The target is shikimate kinase from a Porticoccaceae bacterium.

Target sequence: MDEDLDNIEAKKDSIVLIGMPGAGKTTIAPLLAEKLGWSLIDTDDNIETAACKSCQEIVDQYGYLYFRNLEEKELISINLENHVIATGGSAVYSIAGMSHLKSRSMVIFMQISFEDLLHRKLDMKNRGIASKTGQTFHETYLERQPLYHKYADCTVDCSGKSRDQVLNEILDLIES

Starting binder: GVEAALRRIRELLERIPGAPLEEAAEMAKEAVFTAYHTMKREGLLKDPAWVRMFNDLMEIHDIIWERLEEEERQ

In silico complex, binder last:
């Protein structure tokens, strides 16, 4: 089934992973970039580096809408040539950012059931979930699902799957 | 059923204040999952009272973890 891999003309020049924090974007993106021989961008890392602050610190100090403005600027600035791009969970709120990404990228929604996401959240020792502004974790999950579906070219259901299973499913989607 | 789930959640909540923090965290996690699985099974995922209780249980879990982190810094 890989007989055309070396001759596959790129349908898109980049891959964008979207989905909830904890869905596995930061685990899968580096592996995918290695397999493709492409560069890796993590948009939250870029925002944090430019601001010299964590995303949570930015939200706490300047507010959620200010953070989303920084996020939109980062999304619009991304070089889409041969990159795997891991986005923050709130990227899908930016119409302009997502329009830019979709122009040259295959957007893959890494879907995860709330049950599996809850297991990951409750089993983690760190508290790096930016829940704020009175919106609960479950409400945030529900609000974002239609936005992820809106922008996704493809969806991979990560629920109950190993890292390798998810990676292989993504590679299969890229080759089709 | 719903009654058994509420009874279990109440039992867990009554034990949490007197438990060592690691045990309290596990009990809060059990309460969260008991509520979630009941909501899913009984079609209550959008029921306002159950959603409020689920969110309160999540907050209790977060508070316990904050206290665990404070003890680890000591």
């Amino acid at each position: 089934m890989d007989e055309d891999l070396d001759n596959i003309e790129a349908k898109k020049d980049s891959i964008v992973l979207i989905g909830m924090p904890g869905a596995g974007k930061t685990t899968i993106a580096p592996l995918l970039a290695e397999k493709l021989g492409w560069s890796l961008i993590d948009t939250d890392d870029n925002i944090e580096t430019a601001a010299c602050k964590s995303c949570q610190e930015i939200v706490d100090q300047y507010g959620y809408l200010y953070f989303r403005n920084l996020e939109e600027k980062e999304l619009i600035s991304i070089n889409l040539e041969n990159h795997v791009i891991a986005t923050g969970g709130s990227a899908v709120y930016s119409i302009a950012g997502m329009s830019h990404l979709k122009s040259r990228s295959m957007v893959i929604f890494m879907q995860i059931s709330f049950e599996d996401l809850l297991h990951r959240k409750l089993d983690m020792k760190n508290r790096g979930i930016a829940s704020k502004t009175g919106q609960t974790f479950h409400e945030t999950y529900l609000e974002r699902q239609p936005l992820y579906h809106k922008y996704a070219d493809c969806t991979v259901d990560c629920s109950g799957k190993s890292r390798d299973q998810v990676l292989n499913e993504i590679l299969d989607l890229i080759e089709s | 059923g719903v009654e058994a789930a509420l009874r279990r959640i109440r039992e867990l909540l009554e034990r949490i204040p007197g438990a060592p923090l690691e045990e309290a965290a596990e009990m809060a996690k059990e309460a969260v999952f008991t509520a979630y699985h009941t909501m899913k099974r009984e079609g209550l995922l959008k029921d306002p009272a159950w959603v409020r209780m689920f969110n309160d249980l999540m907050e209790i879990h977060d508070i316990i973890w904050e206290r665990l982190e404070e003890e680890e810094r000591q």

All structures and shifts in binding described here come from computation, and none from measurement.

## Design 1: K29M and F54A

The binder's K29, in helix 2, lies against target L122 and forms a salt bridge with target D123. Its F54, in helix 3, rests on target F114 and L118. Changing them to methionine and alanine is predicted to impair binding. The variant has no reliable placement, and either the lost charge or the lost ring could be responsible.

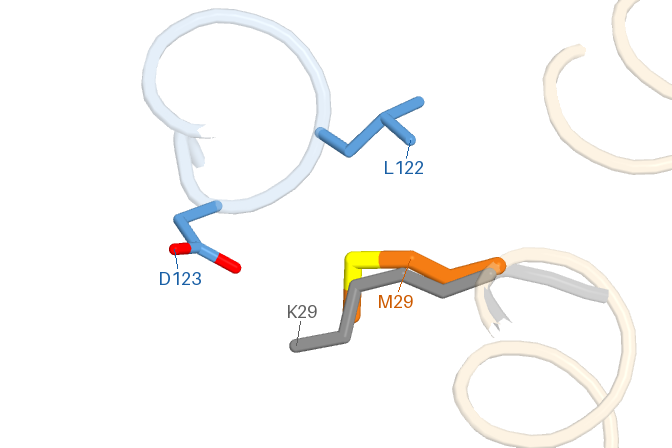
K29M laid onto the earlier pose near L122 and D123, with the old side chain gray, the new one orange and target residues blue. In every panel, a dashed line is a polar contact in that particular model; a bond that most other predictions lack is treated as absent in the text.

## Design 2: Y36W

Binder Y36, in helix 2, touches target F114. Tryptophan here is computed to be neutral, so the starting sequence remains the working design. The larger ring also reaches target L118 and H138, but the extra contact brings no evident gain.

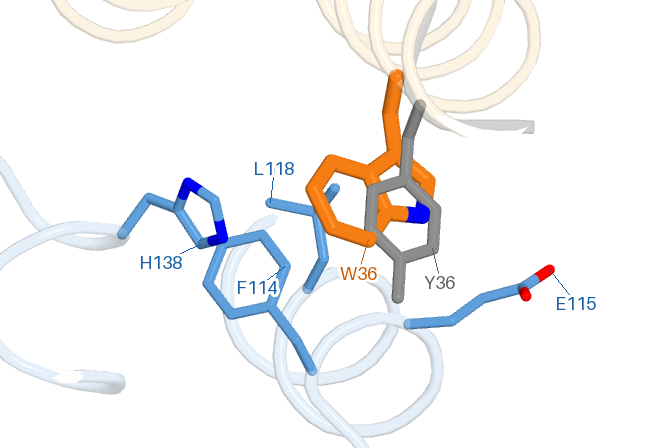
Y36W with target F114, E115, L118 and H138.

## Design 3: H37R and F54K

Binder H37, in helix 2, hydrogen-bonds to target E115, while F54 covers F114 and L118. Making both positively charged is expected to hurt, and the pose becomes uncertain. A lysine beside those hydrophobic target residues is a plausible cause, though it is not tested alone.

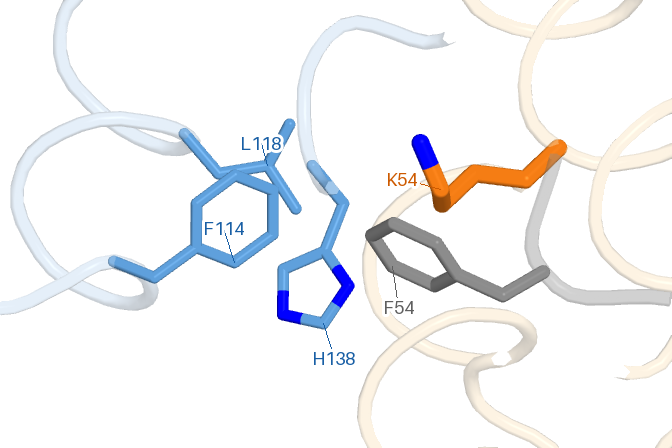
F54K with target F114, L118 and H138.

## Design 4: F33V and F54Y

Binder F33, in helix 2, sits against target L118, H119 and L122. It shrinks to valine, while F54, beside L118, gains a hydroxyl. The pair is inferior by the score and yields no dependable complex. Valine may be too short, or the hydroxyl may be awkward to bury.

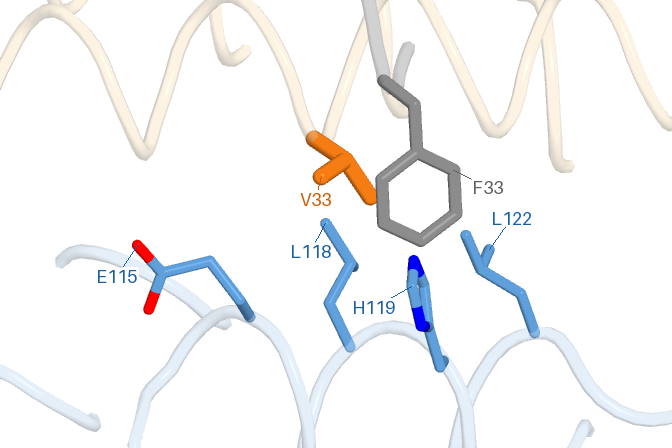
F33V with target E115, L118, H119 and L122.

## Design 5: Y36T

Threonine replaces the binder ring that touches target F114. This is computed to be unfavorable, and the binder's position is left in doubt. Since tryptophan is tolerated, the site probably needs a large ring's reach.

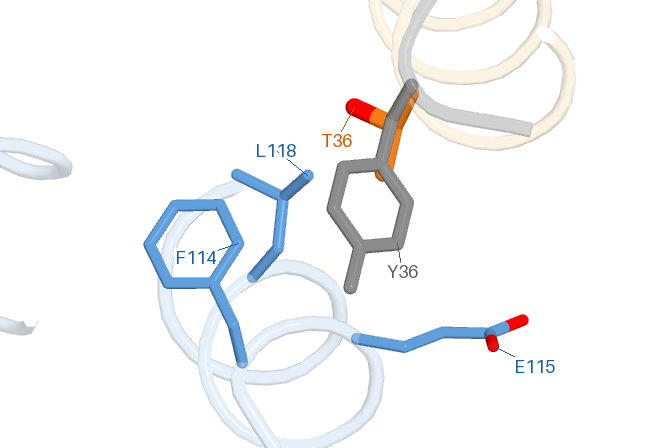
Y36T laid onto the earlier pose near target F114, E115 and L118.

## Design 6: Y36R and L45M

Binder Y36, the partner of target F114, becomes arginine, and L45, a loop residue grazing target H138, becomes methionine. Together they are predicted to impair binding, with no convincing pose. Losing the aromatic ring again could explain it, but L45M may contribute.

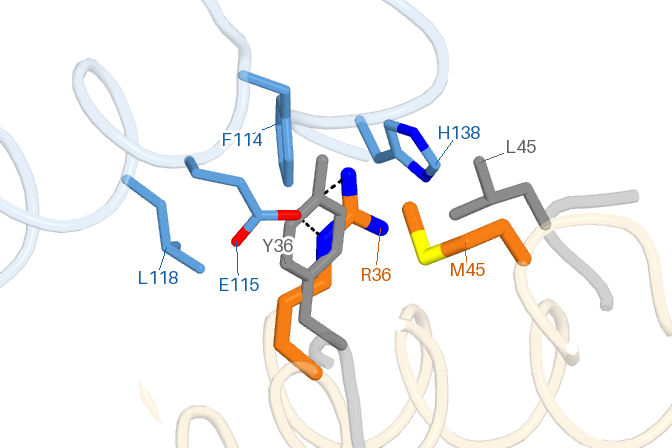
Y36R and L45M with target F114, E115, L118 and H138.

## Design 7: Y36W and H37R

These changes alter the binder's contact with target F114 and its hydrogen bond to target E115. The score is about level, and neither is kept. W36 touches F114, E115, L118 and H138, whereas R37 finds no lasting partner despite the nearby glutamate. Its tolerance here casts more suspicion on F54K in design 3.

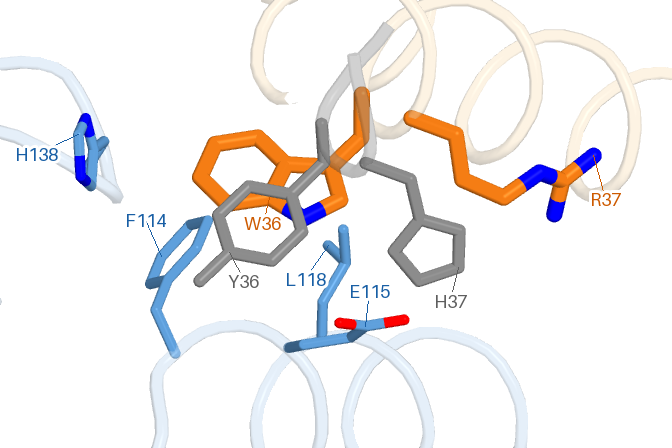
Y36W and H37R with target F114, E115, L118 and H138.

## Design 8: K29Y

Tyrosine replaces the binder lysine that lies along target L122 and pairs with D123. The change is expected to hurt, and no trustworthy pose emerges. A ring apparently cannot stand in for a slender chain with a charged tip.

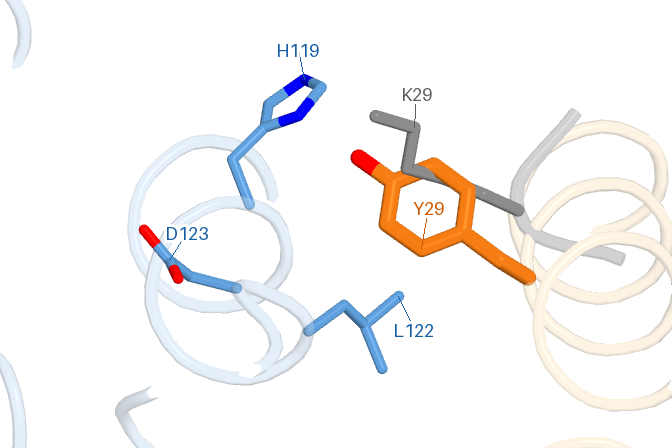
K29Y with target H119, L122 and D123.

## Design 9: Y36W and H61N

Tryptophan again replaces binder Y36 beside target F114, and asparagine replaces H61, in helix 3, beside target L122. The combination is predicted to improve binding and becomes the working design.

W36 adds L118 and H138, and N61 stays against L122. Binder W65 now hydrogen-bonds to the L122 backbone and touches target D123, while binder E69 trades its salt bridge with target R127 for contact with K125. Y36W alone is neutral, which points to H61N or the pairing. Perhaps the smaller residue lets helix 3 settle differently.

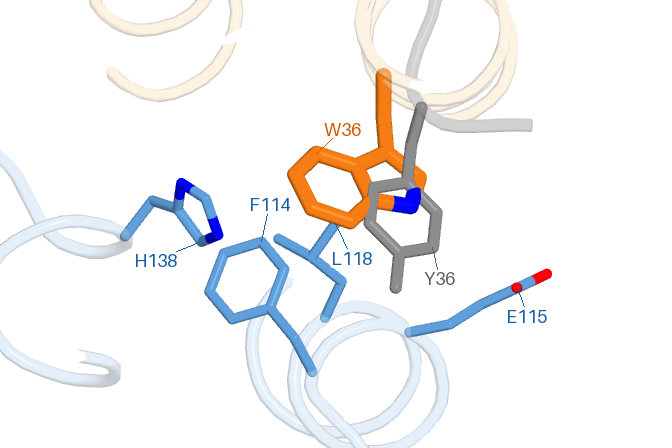
Y36W with target F114, E115, L118 and H138.

## Design 10: K29R and L45F

Binder K29, paired with target D123, becomes arginine, and L45, now resting on target H138, becomes phenylalanine. The result is far inferior by the score, without a credible pose. Arginine keeps the charge, so its shape may be unsuitable, or the new ring may crowd the binder's loop.

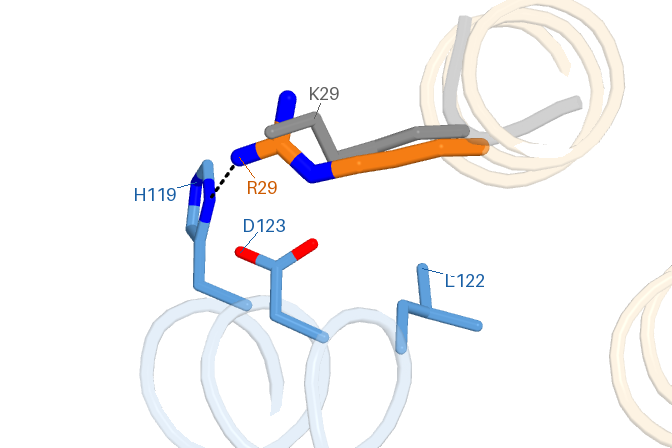
K29R with target H119, L122 and D123.

## Design 11: F33L

Leucine replaces the binder ring lying against target L118, H119 and L122. This is computed to be favorable and joins the working design. L33 keeps all those partners, and binder W65 picks up target K125. The contacts say little about why, though leucine may simply fit this leucine-rich patch more easily.

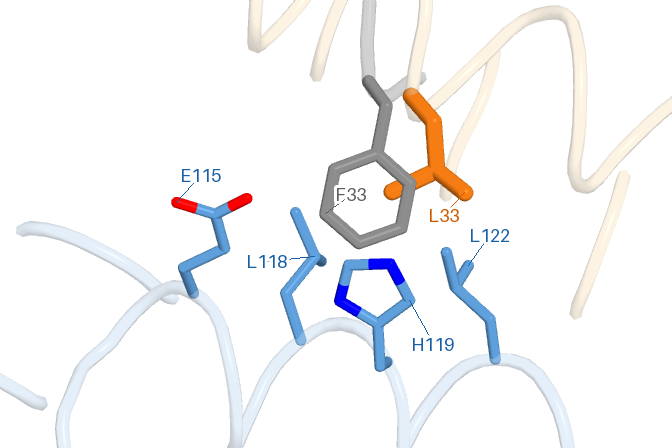
F33L with target E115, L118, H119 and L122.

## Design 12: N61S

Binder N61, against target L122, shortens to serine. Predicted binding hardly moves, so asparagine stays. S61 only brushes L122, suggesting that close contact here is dispensable.

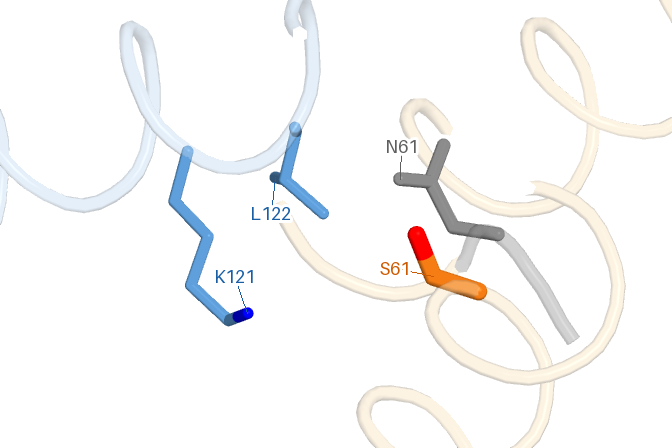
N61S with target K121 and L122.

## Design 13: V32G

Binder V32, in helix 2, touches target L118 and L122. Removing its side chain is expected to hurt. G32 makes no consistent contact, although binder M58 gains one with L122. Glycine probably leaves a gap and may loosen the helix.

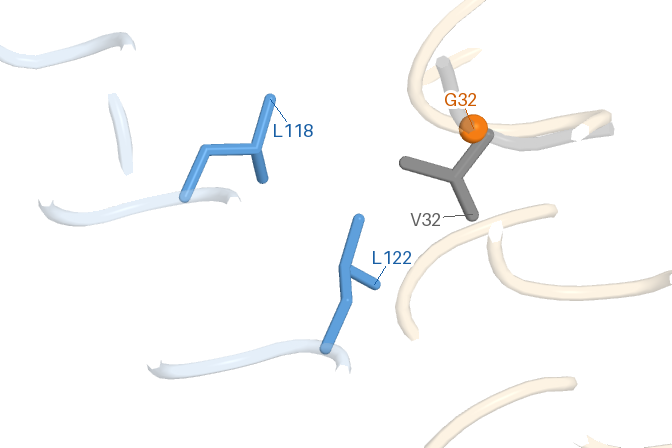
V32G with target L118 and L122.

## Design 14: L33R

Arginine takes over from the binder leucine set among target L118, H119 and L122. The change is computed to be strongly unfavorable, and the complex cannot be modelled with confidence. Burying a charge against the target's leucines is the likely cost.

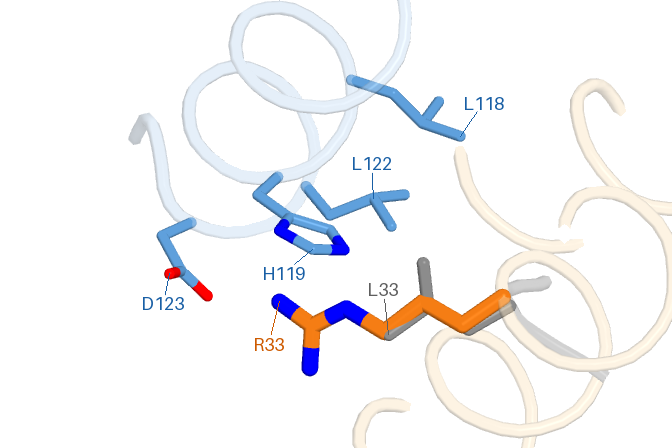
L33R with target L118, H119, L122 and D123.

## Design 15: K29I and L33F

Isoleucine replaces binder K29, the partner of target D123, and phenylalanine returns to position 33, beside L118, H119 and L122. This is predicted to impair binding severely, leaving the pose unresolved. Undoing F33L should cost something, but earlier designs dock with F33, so losing the lysine probably adds to the damage.

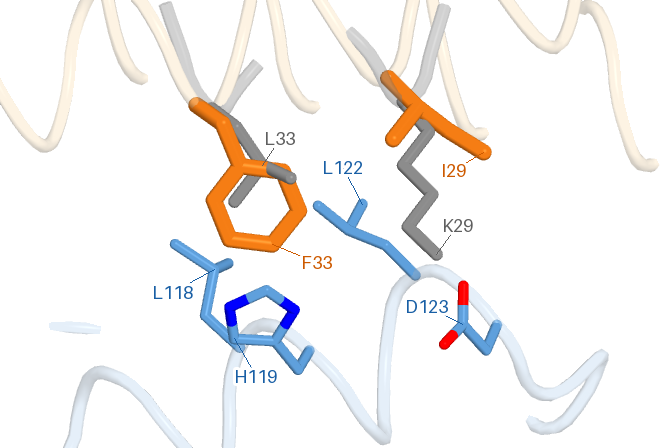
K29I and L33F with target L118, H119, L122 and D123.

## Design 16: V32S

Binder V32, against target L118 and L122, becomes serine. The change is expected to make little difference and is not kept. S32 retains L122, and binder W36 gains a hydrogen bond to target E115. However, binder W65 loses target K125, and binder R73 approaches that like charge. Compared with glycine, even a small side chain seems sufficient.

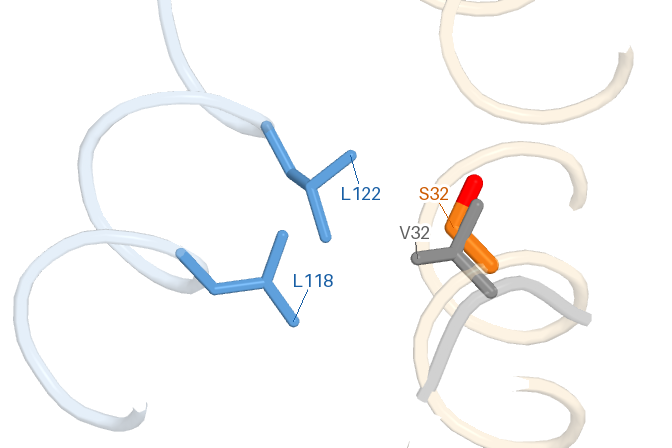
V32S with target L118 and L122.

## Design 17: F54I

Binder F54, which now touches only target L118, becomes isoleucine. This is far superior by the score and is carried forward.

I54 itself merely skims target T136, and binder V32 loses L118. Yet binder W36 hydrogen-bonds to target E115, V51 meets T136, and N55 hydrogen-bonds to the backbone of target G134. The benefit looks indirect: a more compact hydrophobic residue may let helix 3 sit better against the target's loop.

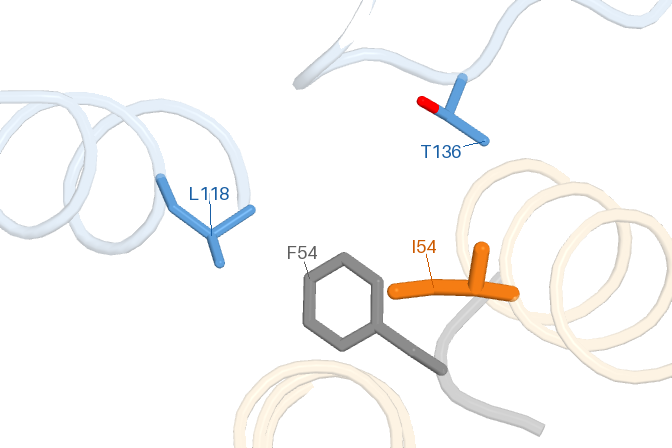
F54I with target L118 and T136.

## What the target wants

The best design overall carries F33L, Y36W, F54I and H61N. It is predicted to bind far better than the start, with a confidently modelled interface.

Final binder: GVEAALRRIRELLERIPGAPLEEAAEMAKEAVLTAWHTMKREGLLKDPAWVRMINDLMEINDIIWERLEEEERQ

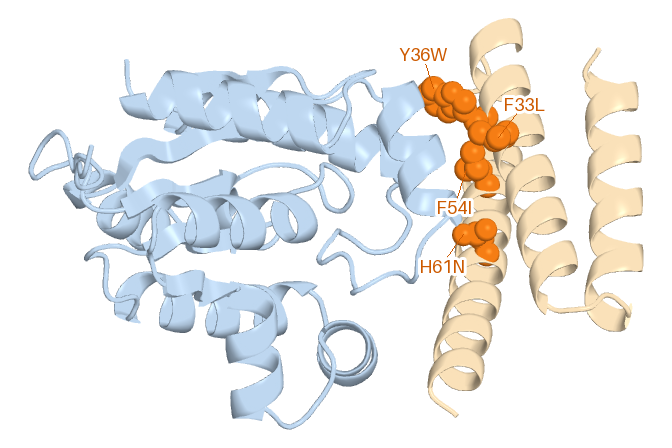
The final complex, with the target pale blue, the binder pale orange and the changed side chains as orange spheres.

The predictions favor hydrophobic cover over target F114, L118 and L122. On binder helix 2, that means leucine at 33, a large aromatic at 36 and at least a small side chain at 32. They also favor lysine at 29, facing target D123. Every design replacing it loses ground, although only K29Y is tested alone. The hydrogen bond from binder H37 to target E115 appears less essential.

On helix 3, the predictions favor isoleucine at 54 and a small polar residue at 61. Binder M58 lies against target L118, K121 and F137, D62 pairs with target K121, and V51, N55, W65 and E69 meet the target's loops. These positions are never varied, so their importance is inferred from contacts alone.

The predictions argue against arginine at 33, threonine at 36 and glycine at 32. Valine at 33, arginine at 36, replacements at 45, and alanine, lysine or tyrosine at 54 are suspect only as parts of pairs. More bulk is no guarantee of better predicted binding, since every step forward here includes replacing a ring with something smaller.